The binder covered a mostly helical face of the R.RsaI endonuclease, where a patch of nonpolar and aromatic side chains lay between exposed arginines.

Target sequence: MTTDKSKQDVLSWNVKRIATALKITPEEVRQYFTDGRRVSFVLERRLASEVLLGKITGDEGAGYDIVDKDGHKWEVRSITKDGIYFSPSYMVGSGRKFNEEGFLKKLKEVEGYIAADVESFPDVPFWMVPSMQVLRWWKSGKLGTITKVSRKTALKLLNP

Starting minibinder, 65 residues: DDLMKGFYKPLEKNAPEKDKKELKKLFQKVEEAKKESKEAEDKAEDKFYRFAGKVLEELLEKLDQ

The predicted pose of the binder on its target:
């Protein structure tokens, strides 16, 4: 529990079962889940209930994605073809700007980030990255100027 | 866009009756937001996907019964 290092595990989905539930083909399931954003909506729920034994927070205003069983807060971020951001969700997306003070404040508020490689669906590896590790990457310049890193760089950081 | 609508249709059709209205409402908000801005679209999509995840989880659980 006190380690500074990222911990890796894998969450997996059975594509055939999803296909059965939706009454579509397994190939259609794979096609719909090639977009990492669609993977994220099923991933977040399982991280909360199965990994952290906690709950997804409310829609807006909370400022973090999951509260674990001990009351600690976590951000969930997907590693897509375009990479990953290690910043608060309100700074990510079209028309939004990075704010270093907000980023650092968030690191004090959360236990860490969960980075998940959604491109590997249906077998999605994820890493629980403590806030101190994110801070060390930031201070050493490994997160660029806005905390965005490429998928290749992210995977290297997560598997030193 | 077309893939999102293609995913929405089977999800809404097979969803528990209690969830169909909310799924339709949230998807309609995505379609409306596309006409406004990318930021509006992203926000509406997040809300739709979070509810869609809940519905898919319910459907998978039903298969286990």
């Amino acid at each position: 529990m006190t380690t500074d290092k990222s911990k890796q595990d894998v969450l997996s989905w059975n594509v055939k079962r999803i296909a059965t539930a939706l009454k579509i083909t397994p190939e259609e399931v794979r096609q719909y889940f090639t977009d990492g954003r669609r993977v994220s909506f099923v991933l977040e729920r399982r991280l909360a209930s199965e990994v952290l034994l906690g709950k997804i927070t409310g829609d807006e205003g909370a400022g973090y994605d999951i509260v674990d069983k001990d009351g600690h807060k976590w951000e969930v971020r997907s590693i897509t073809k375009d990479g990953i951001y290690f910043s608060p969700s309100y700074m990510v997306g079209s028309g939004r700007k990075f704010n270093e003070e907000g980023f650092l404040k968030k690191l004090k508020e959360v236990e860490g980030y969960i980075a998940a490689d959604v491109e590997s669906f249906p077998d999605v590896p994820f890493w629980m990255v403590p806030s101190m590790q994110v801070l060390r990457w930031w201070k050493s310049g490994k997160l660029g100027t806005i905390t965005k890193v490429s998928r290749k760089t992210a995977l290297k950081l997560l598997n030193p | 866009d077309d893939l999102m609508k293609g995913f929405y249709k089977p999800l809404e059709k097979n969803a528990p009756e209690k969830d169909k209205k909310e799924l339709k409402k949230l998807f309609q908000k995505v379609e409306e937001a596309k006409k406004e801005s990318k930021e509006a679209e992203d926000k509406a999509e997040d809300k739709f996907y979070r509810f869609a995840g809940k519905v898919l989880e319910e459907l998978l659980e039903k298969l286990d019964q």

The binder's first and third helices met the target's nonpolar I18, A21, L22, I24, Y32 and F41, while acidic residues on the third helix paired with target R17, R37 and R45. Every structure and outcome here came from a computer model, and none was measured. Mutations always refer to the binder, and each round was built on and compared with the best design so far.

Round 1 combined D42N and Y49N, and predicted binding was far weaker. D42 had formed a salt bridge with target R37, while Y49 had lain against R37, R38 and F41 and hydrogen-bonded to R38. Asparagine offers neither the charge nor the broad ring, which may explain why the binder could no longer be placed reliably.

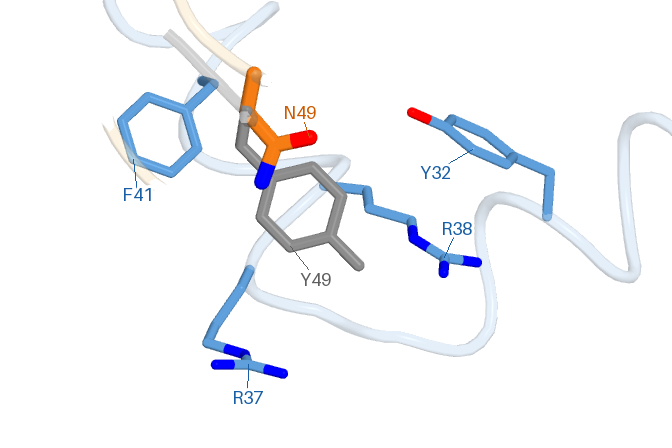
Y49N beside target Y32, R37, R38 and F41, with the old side chain gray, the new one orange and target residues blue. Throughout, dashed lines are the polar contacts of just the one model drawn; the text goes by what most predictions agree on, which may be fewer bonds.

Round 2 tried Y49W with G53E, for a large predicted loss. The binder's position was again uncertain. Tryptophan is bulkier than tyrosine and lacks its hydroxyl, and glutamate put a long, charged side chain where glycine had only grazed target R45. Either could have spoiled the fit.

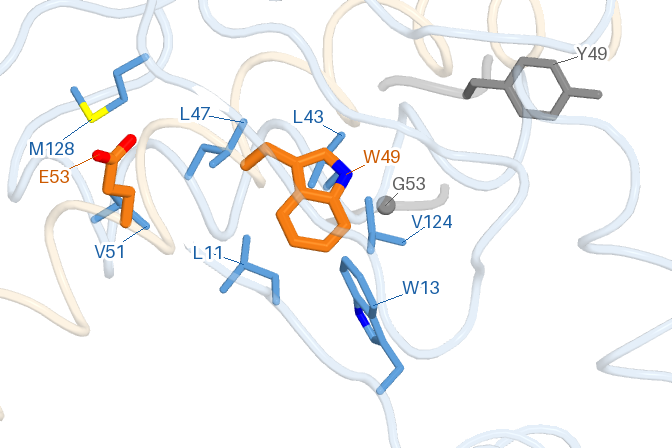
Y49W and G53E, overlaid on the earlier design's pose, with target L11, W13, L43, L47, V51, V124 and M128.

In round 3, N14Q and K54L made predicted binding stronger. Glutamine stayed against target L22 and K23 but lost asparagine's hydrogen bond to the L22 backbone. Leucine, like the lysine before it, rested on target R45, although binder E57 lost its salt bridge there. Removing a positive charge beside an arginine may have helped, as may the tendency of glutamine to favor helices more than asparagine. Both mutations were kept.

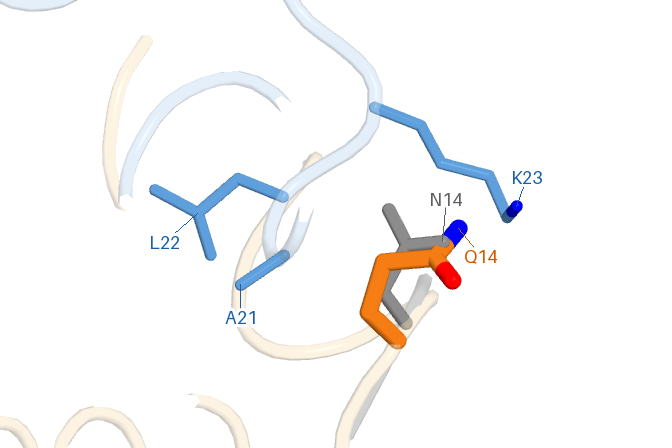
N14Q beside target A21, L22 and K23.

Round 4 introduced M4L and G6I, which were predicted to boost binding. Leucine only brushed target R38, as methionine had. Isoleucine made no consistent contact, whereas the backbone of G6 had hydrogen-bonded to target Y32. Farther away, binder R50 gained a hydrogen bond to the backbone of target G58. The local contacts did not explain the gain, though replacing a flexible glycine may have steadied the first helix. Both mutations were carried forward.

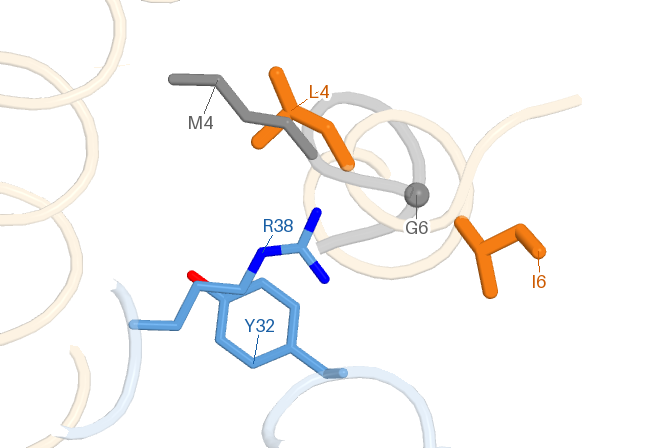
G6I and M4L with target Y32 and R38.

Round 5 paired L11D with L63V, and predicted affinity was much lower. No dependable arrangement of the complex emerged. Binder L11 had touched target L22, and L63 had reached R17, T20 and A21. Aspartate is costly to bury against a leucine, and valine is shorter than leucine and less suited to a helix, so both were plausible causes.

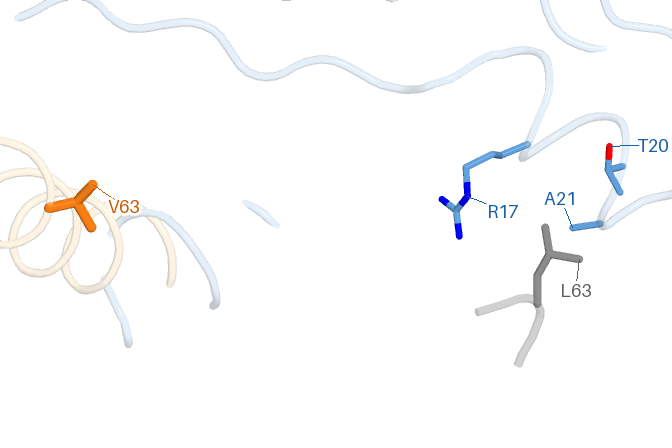
L63V, overlaid on the earlier design's pose, with target R17, T20 and A21.

D42T and L60Y, in round 6, were predicted to be very harmful. Threonine hardly reached target R37, giving up aspartate's salt bridge and backbone hydrogen bond. Tyrosine preserved leucine's contacts with target R17 and I18 and added a hydrogen bond to the backbone of target N14, while binder R50 lost its bond to G58. The broken charge pair was a likely cost, although the larger ring could also have contributed.

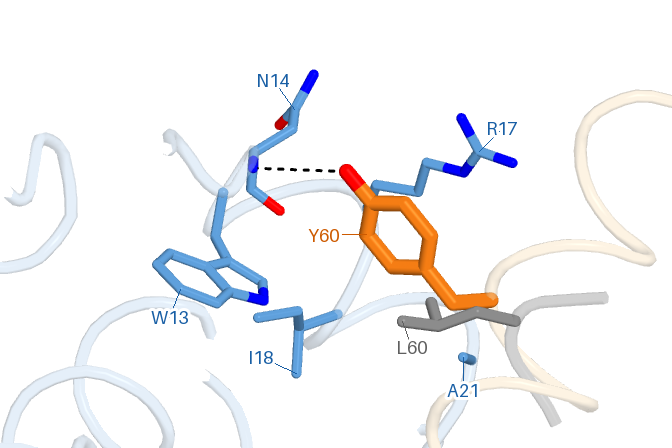
L60Y among target W13, N14, R17, I18 and A21.

Round 7 tested D46I and L60V, and predicted binding was weaker. Isoleucine still touched target F41 but could not replace aspartate's salt bridge to R37, and valine retained leucine's contacts with R17 and I18. Elsewhere, binder Y49 came away from R37, E39 lost a salt bridge to target R96, R50 lost its bond to G58, and E57 approached the like-charged target E50. A loosened hold around R37 was one reasonable explanation.

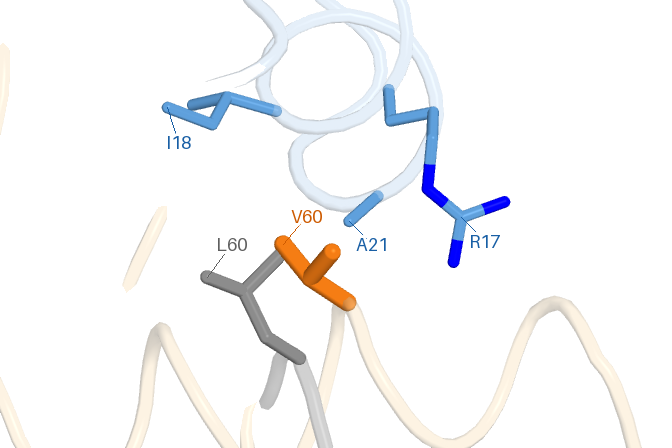
L60V beside target R17, I18 and A21.

A large predicted loss followed D46F and F48T in round 8. Phenylalanine at 46 kept the contact with target F41, but the binder shifted, and R37 lost its salt bridges to positions 42, 45 and 46. Neither residue at 48 touched the target consistently, so any harm from threonine was probably indirect, perhaps through the binder's own fold.

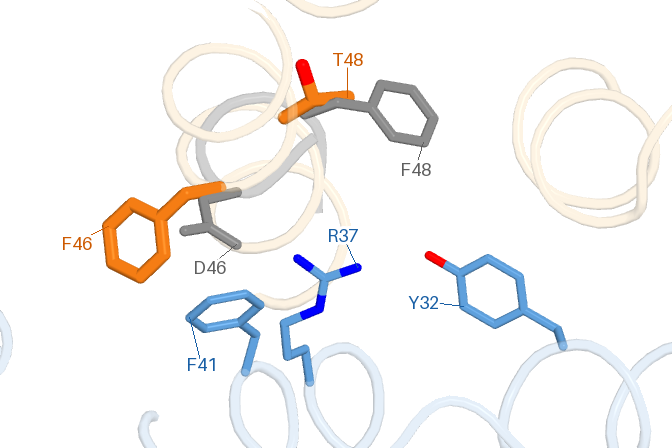
D46F and F48T with target Y32, R37 and F41.

Round 9 made the single mutation G53A, and predicted affinity was higher. Glycine had only skimmed target V42 and R45, whereas alanine's methyl group settled against F41 and V42. It probably filled a small nonpolar gap and stabilized the helix, a role for which the glutamate of round 2 was poorly suited. The gain came even though binder E39 and R50 lost their links to target R96 and G58. This variant became the best design so far.

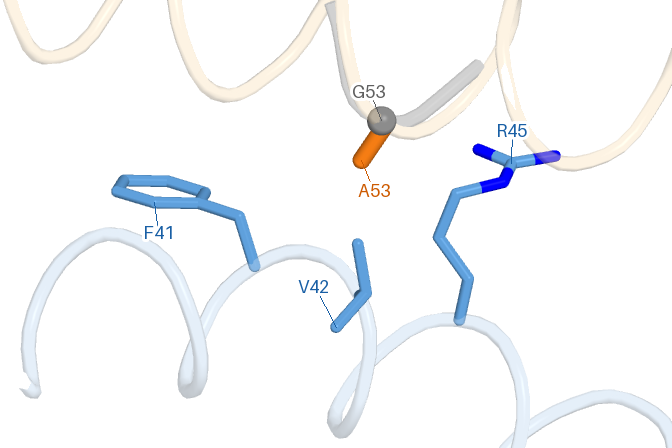
G53A beside target F41, V42 and R45.

Round 10 brought together A52R and L60I, which were predicted to diminish binding sharply. The model could not settle on a placement. Binder A52 had been just within reach of target Y32, and arginine may have been too large for that space or repelled by the target's arginines. Isoleucine, which branches close to the backbone, may also have fitted less well than leucine against R17 and I18.

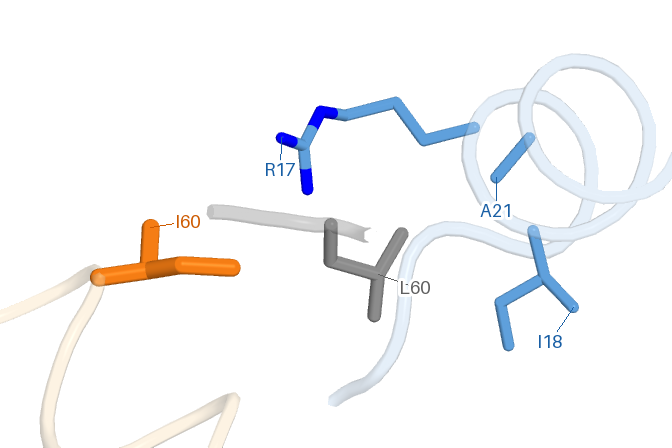
L60I, overlaid on the earlier design's pose, with target R17, I18 and A21.

With F7Y and L60F in round 11, predicted binding was weaker. Binder F7 had spanned target L22, I24 and Y32, but tyrosine kept only Y32, adding a backbone hydrogen bond to it. Phenylalanine at 60 held leucine's contacts and also reached A21. Binder I6 now met Y32, and K43 came near the like-charged target R96. The new contacts apparently did not compensate for drawing the ring at position 7 away from the nonpolar patch.

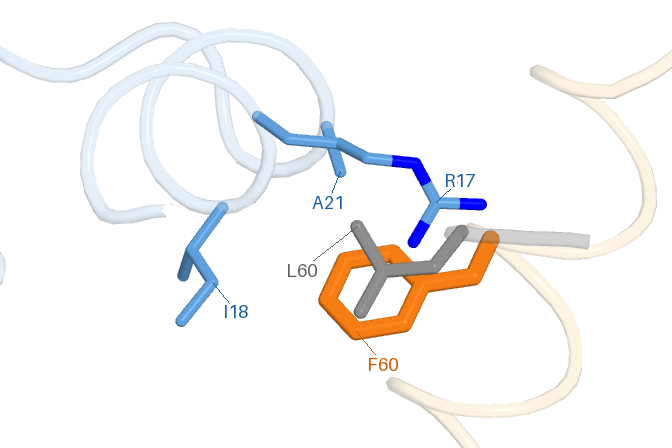
L60F beside target R17, I18 and A21.

Round 12 combined Q14R and D46Y, giving much lower predicted affinity. Arginine kept glutamine's contacts with target L22 and K23 but set a positive charge beside that lysine. Tyrosine gave up aspartate's hold on R37 and F41 and only grazed target E44, I56 and D65. Binder R50 also left F41 and hydrogen-bonded to the backbone of target T57. Both repulsion and the missing salt bridge could have mattered.

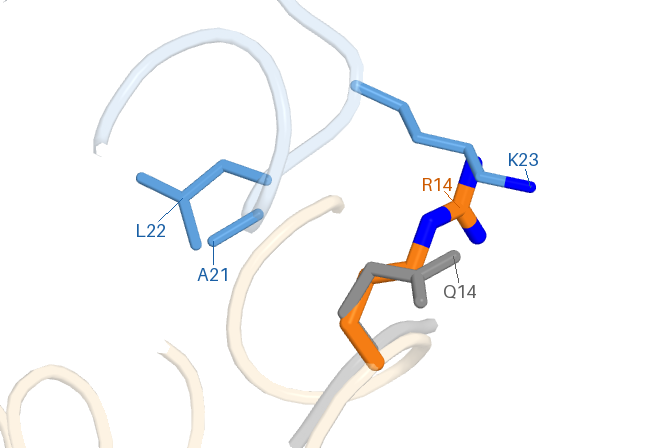
Q14R beside target A21, L22 and K23.

In round 13, L3E and L56W produced a large predicted loss. Glutamate traded leucine's contact with target Q31 for a salt bridge to R38. Tryptophan kept I18 and L22 and extended to Y32, F33 and V42, while binder A53 met R45 and F7 lost touch with L22. The bulky ring may have crowded its neighbors, a reminder that touching more residues need not mean fitting better.

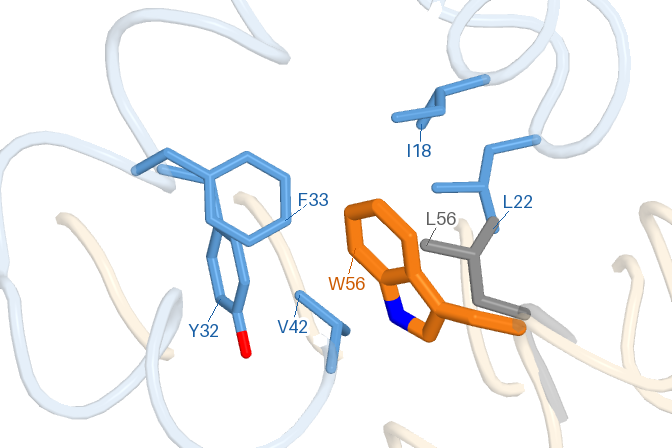
L56W among target I18, L22, Y32, F33 and V42.

Round 14 tried F7I and L11A, and predicted binding was far weaker. Both original side chains had covered target L22, with F7 also reaching I24 and Y32. Shrinking them together probably left too little nonpolar surface to anchor the first helix, and the binder had no well-defined position.

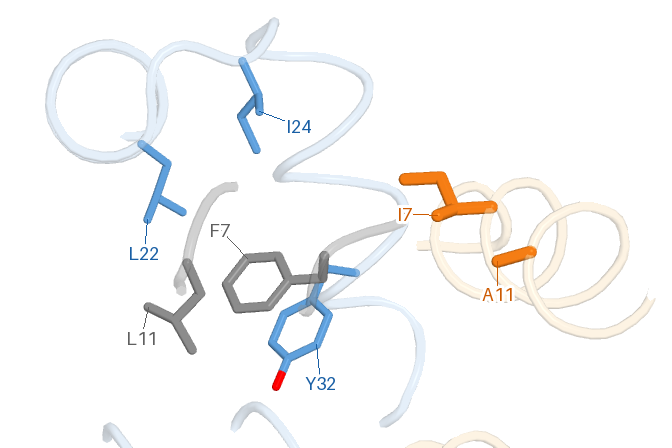
F7I and L11A, overlaid on the earlier design's pose, with target L22, I24 and Y32.

F7W and L59P, in round 15, were predicted to be very harmful. Here too the binder could not be located with confidence. L59 had made only marginal contact with target A21 and L22, but proline lacks the backbone NH needed within a helix and may have distorted the third one. Tryptophan may also have overfilled the site of F7.

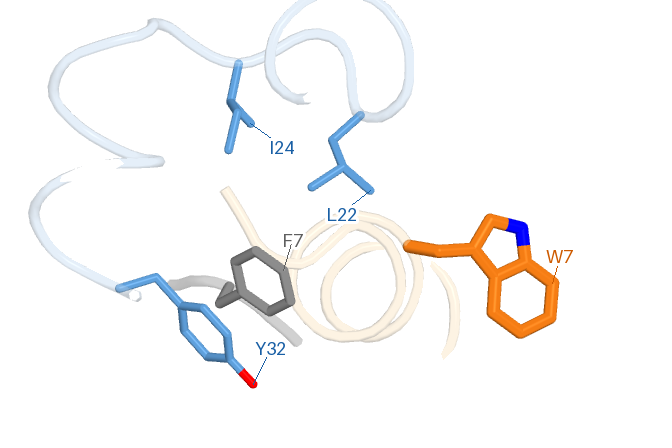
F7W, overlaid on the earlier design's pose, with target L22, I24 and Y32.

Round 16 tested L3R and E57D, which left predicted binding about the same. Arginine kept leucine's contact with target Q31 and added a hydrogen bond to T34. Aspartate lay against target R45 and preserved the salt bridge that glutamate had by then regained. Both positions seemed tolerant of these substitutions, but neither mutation was kept.

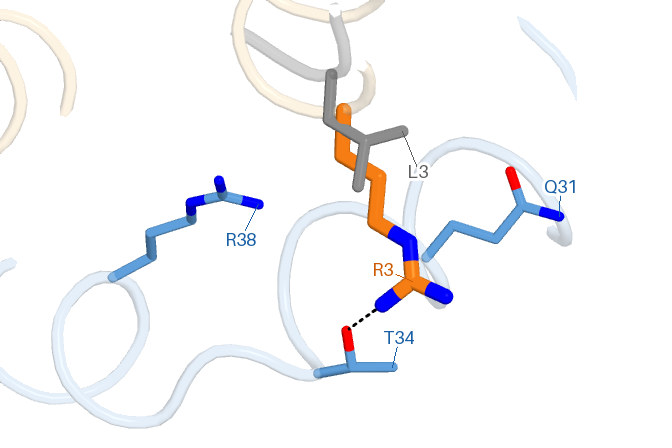
L3R beside target Q31, T34 and R38.

The best design overall came from round 9 and carried M4L, G6I, N14Q, G53A and K54L. Its predicted binding was far stronger than that of the starting design, and its interface was modelled with confidence.

Final sequence: DDLLKIFYKPLEKQAPEKDKKELKKLFQKVEEAKKESKEAEDKAEDKFYRFAALVLEELLEKLDQ

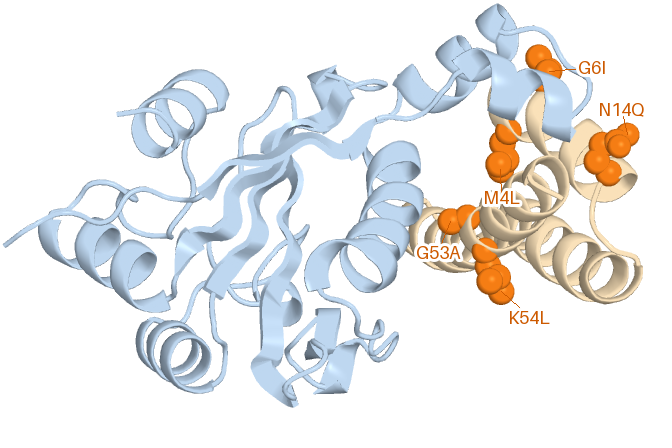
The whole final complex, with the target pale blue, the binder pale orange and side chains that differ from the start as orange spheres.

For this target, the predictions favored closely fitted nonpolar side chains flanked by acids. Binder F7, L11, L56, L60 and L63 covered the patch running from target I18 to Y32. Y49 lay against target R37, R38 and F41, and a small alanine at 53 fitted against F41 and V42. Acids at binder positions 42, 45 and 46 paired with target R37, D64 with R17, and either acid at 57 with R45. Neutral residues were favored at 14 and 54, beside target K23 and R45, as were leucine and isoleucine together at 4 and 6.

The predictions argued against removing the acids around target R37, enlarging, shrinking or charging the fitted nonpolar residues, placing a positive charge beside target K23, or putting proline in the third helix. Only G53A was tested alone, so the other preferences remained inferences from paired mutations.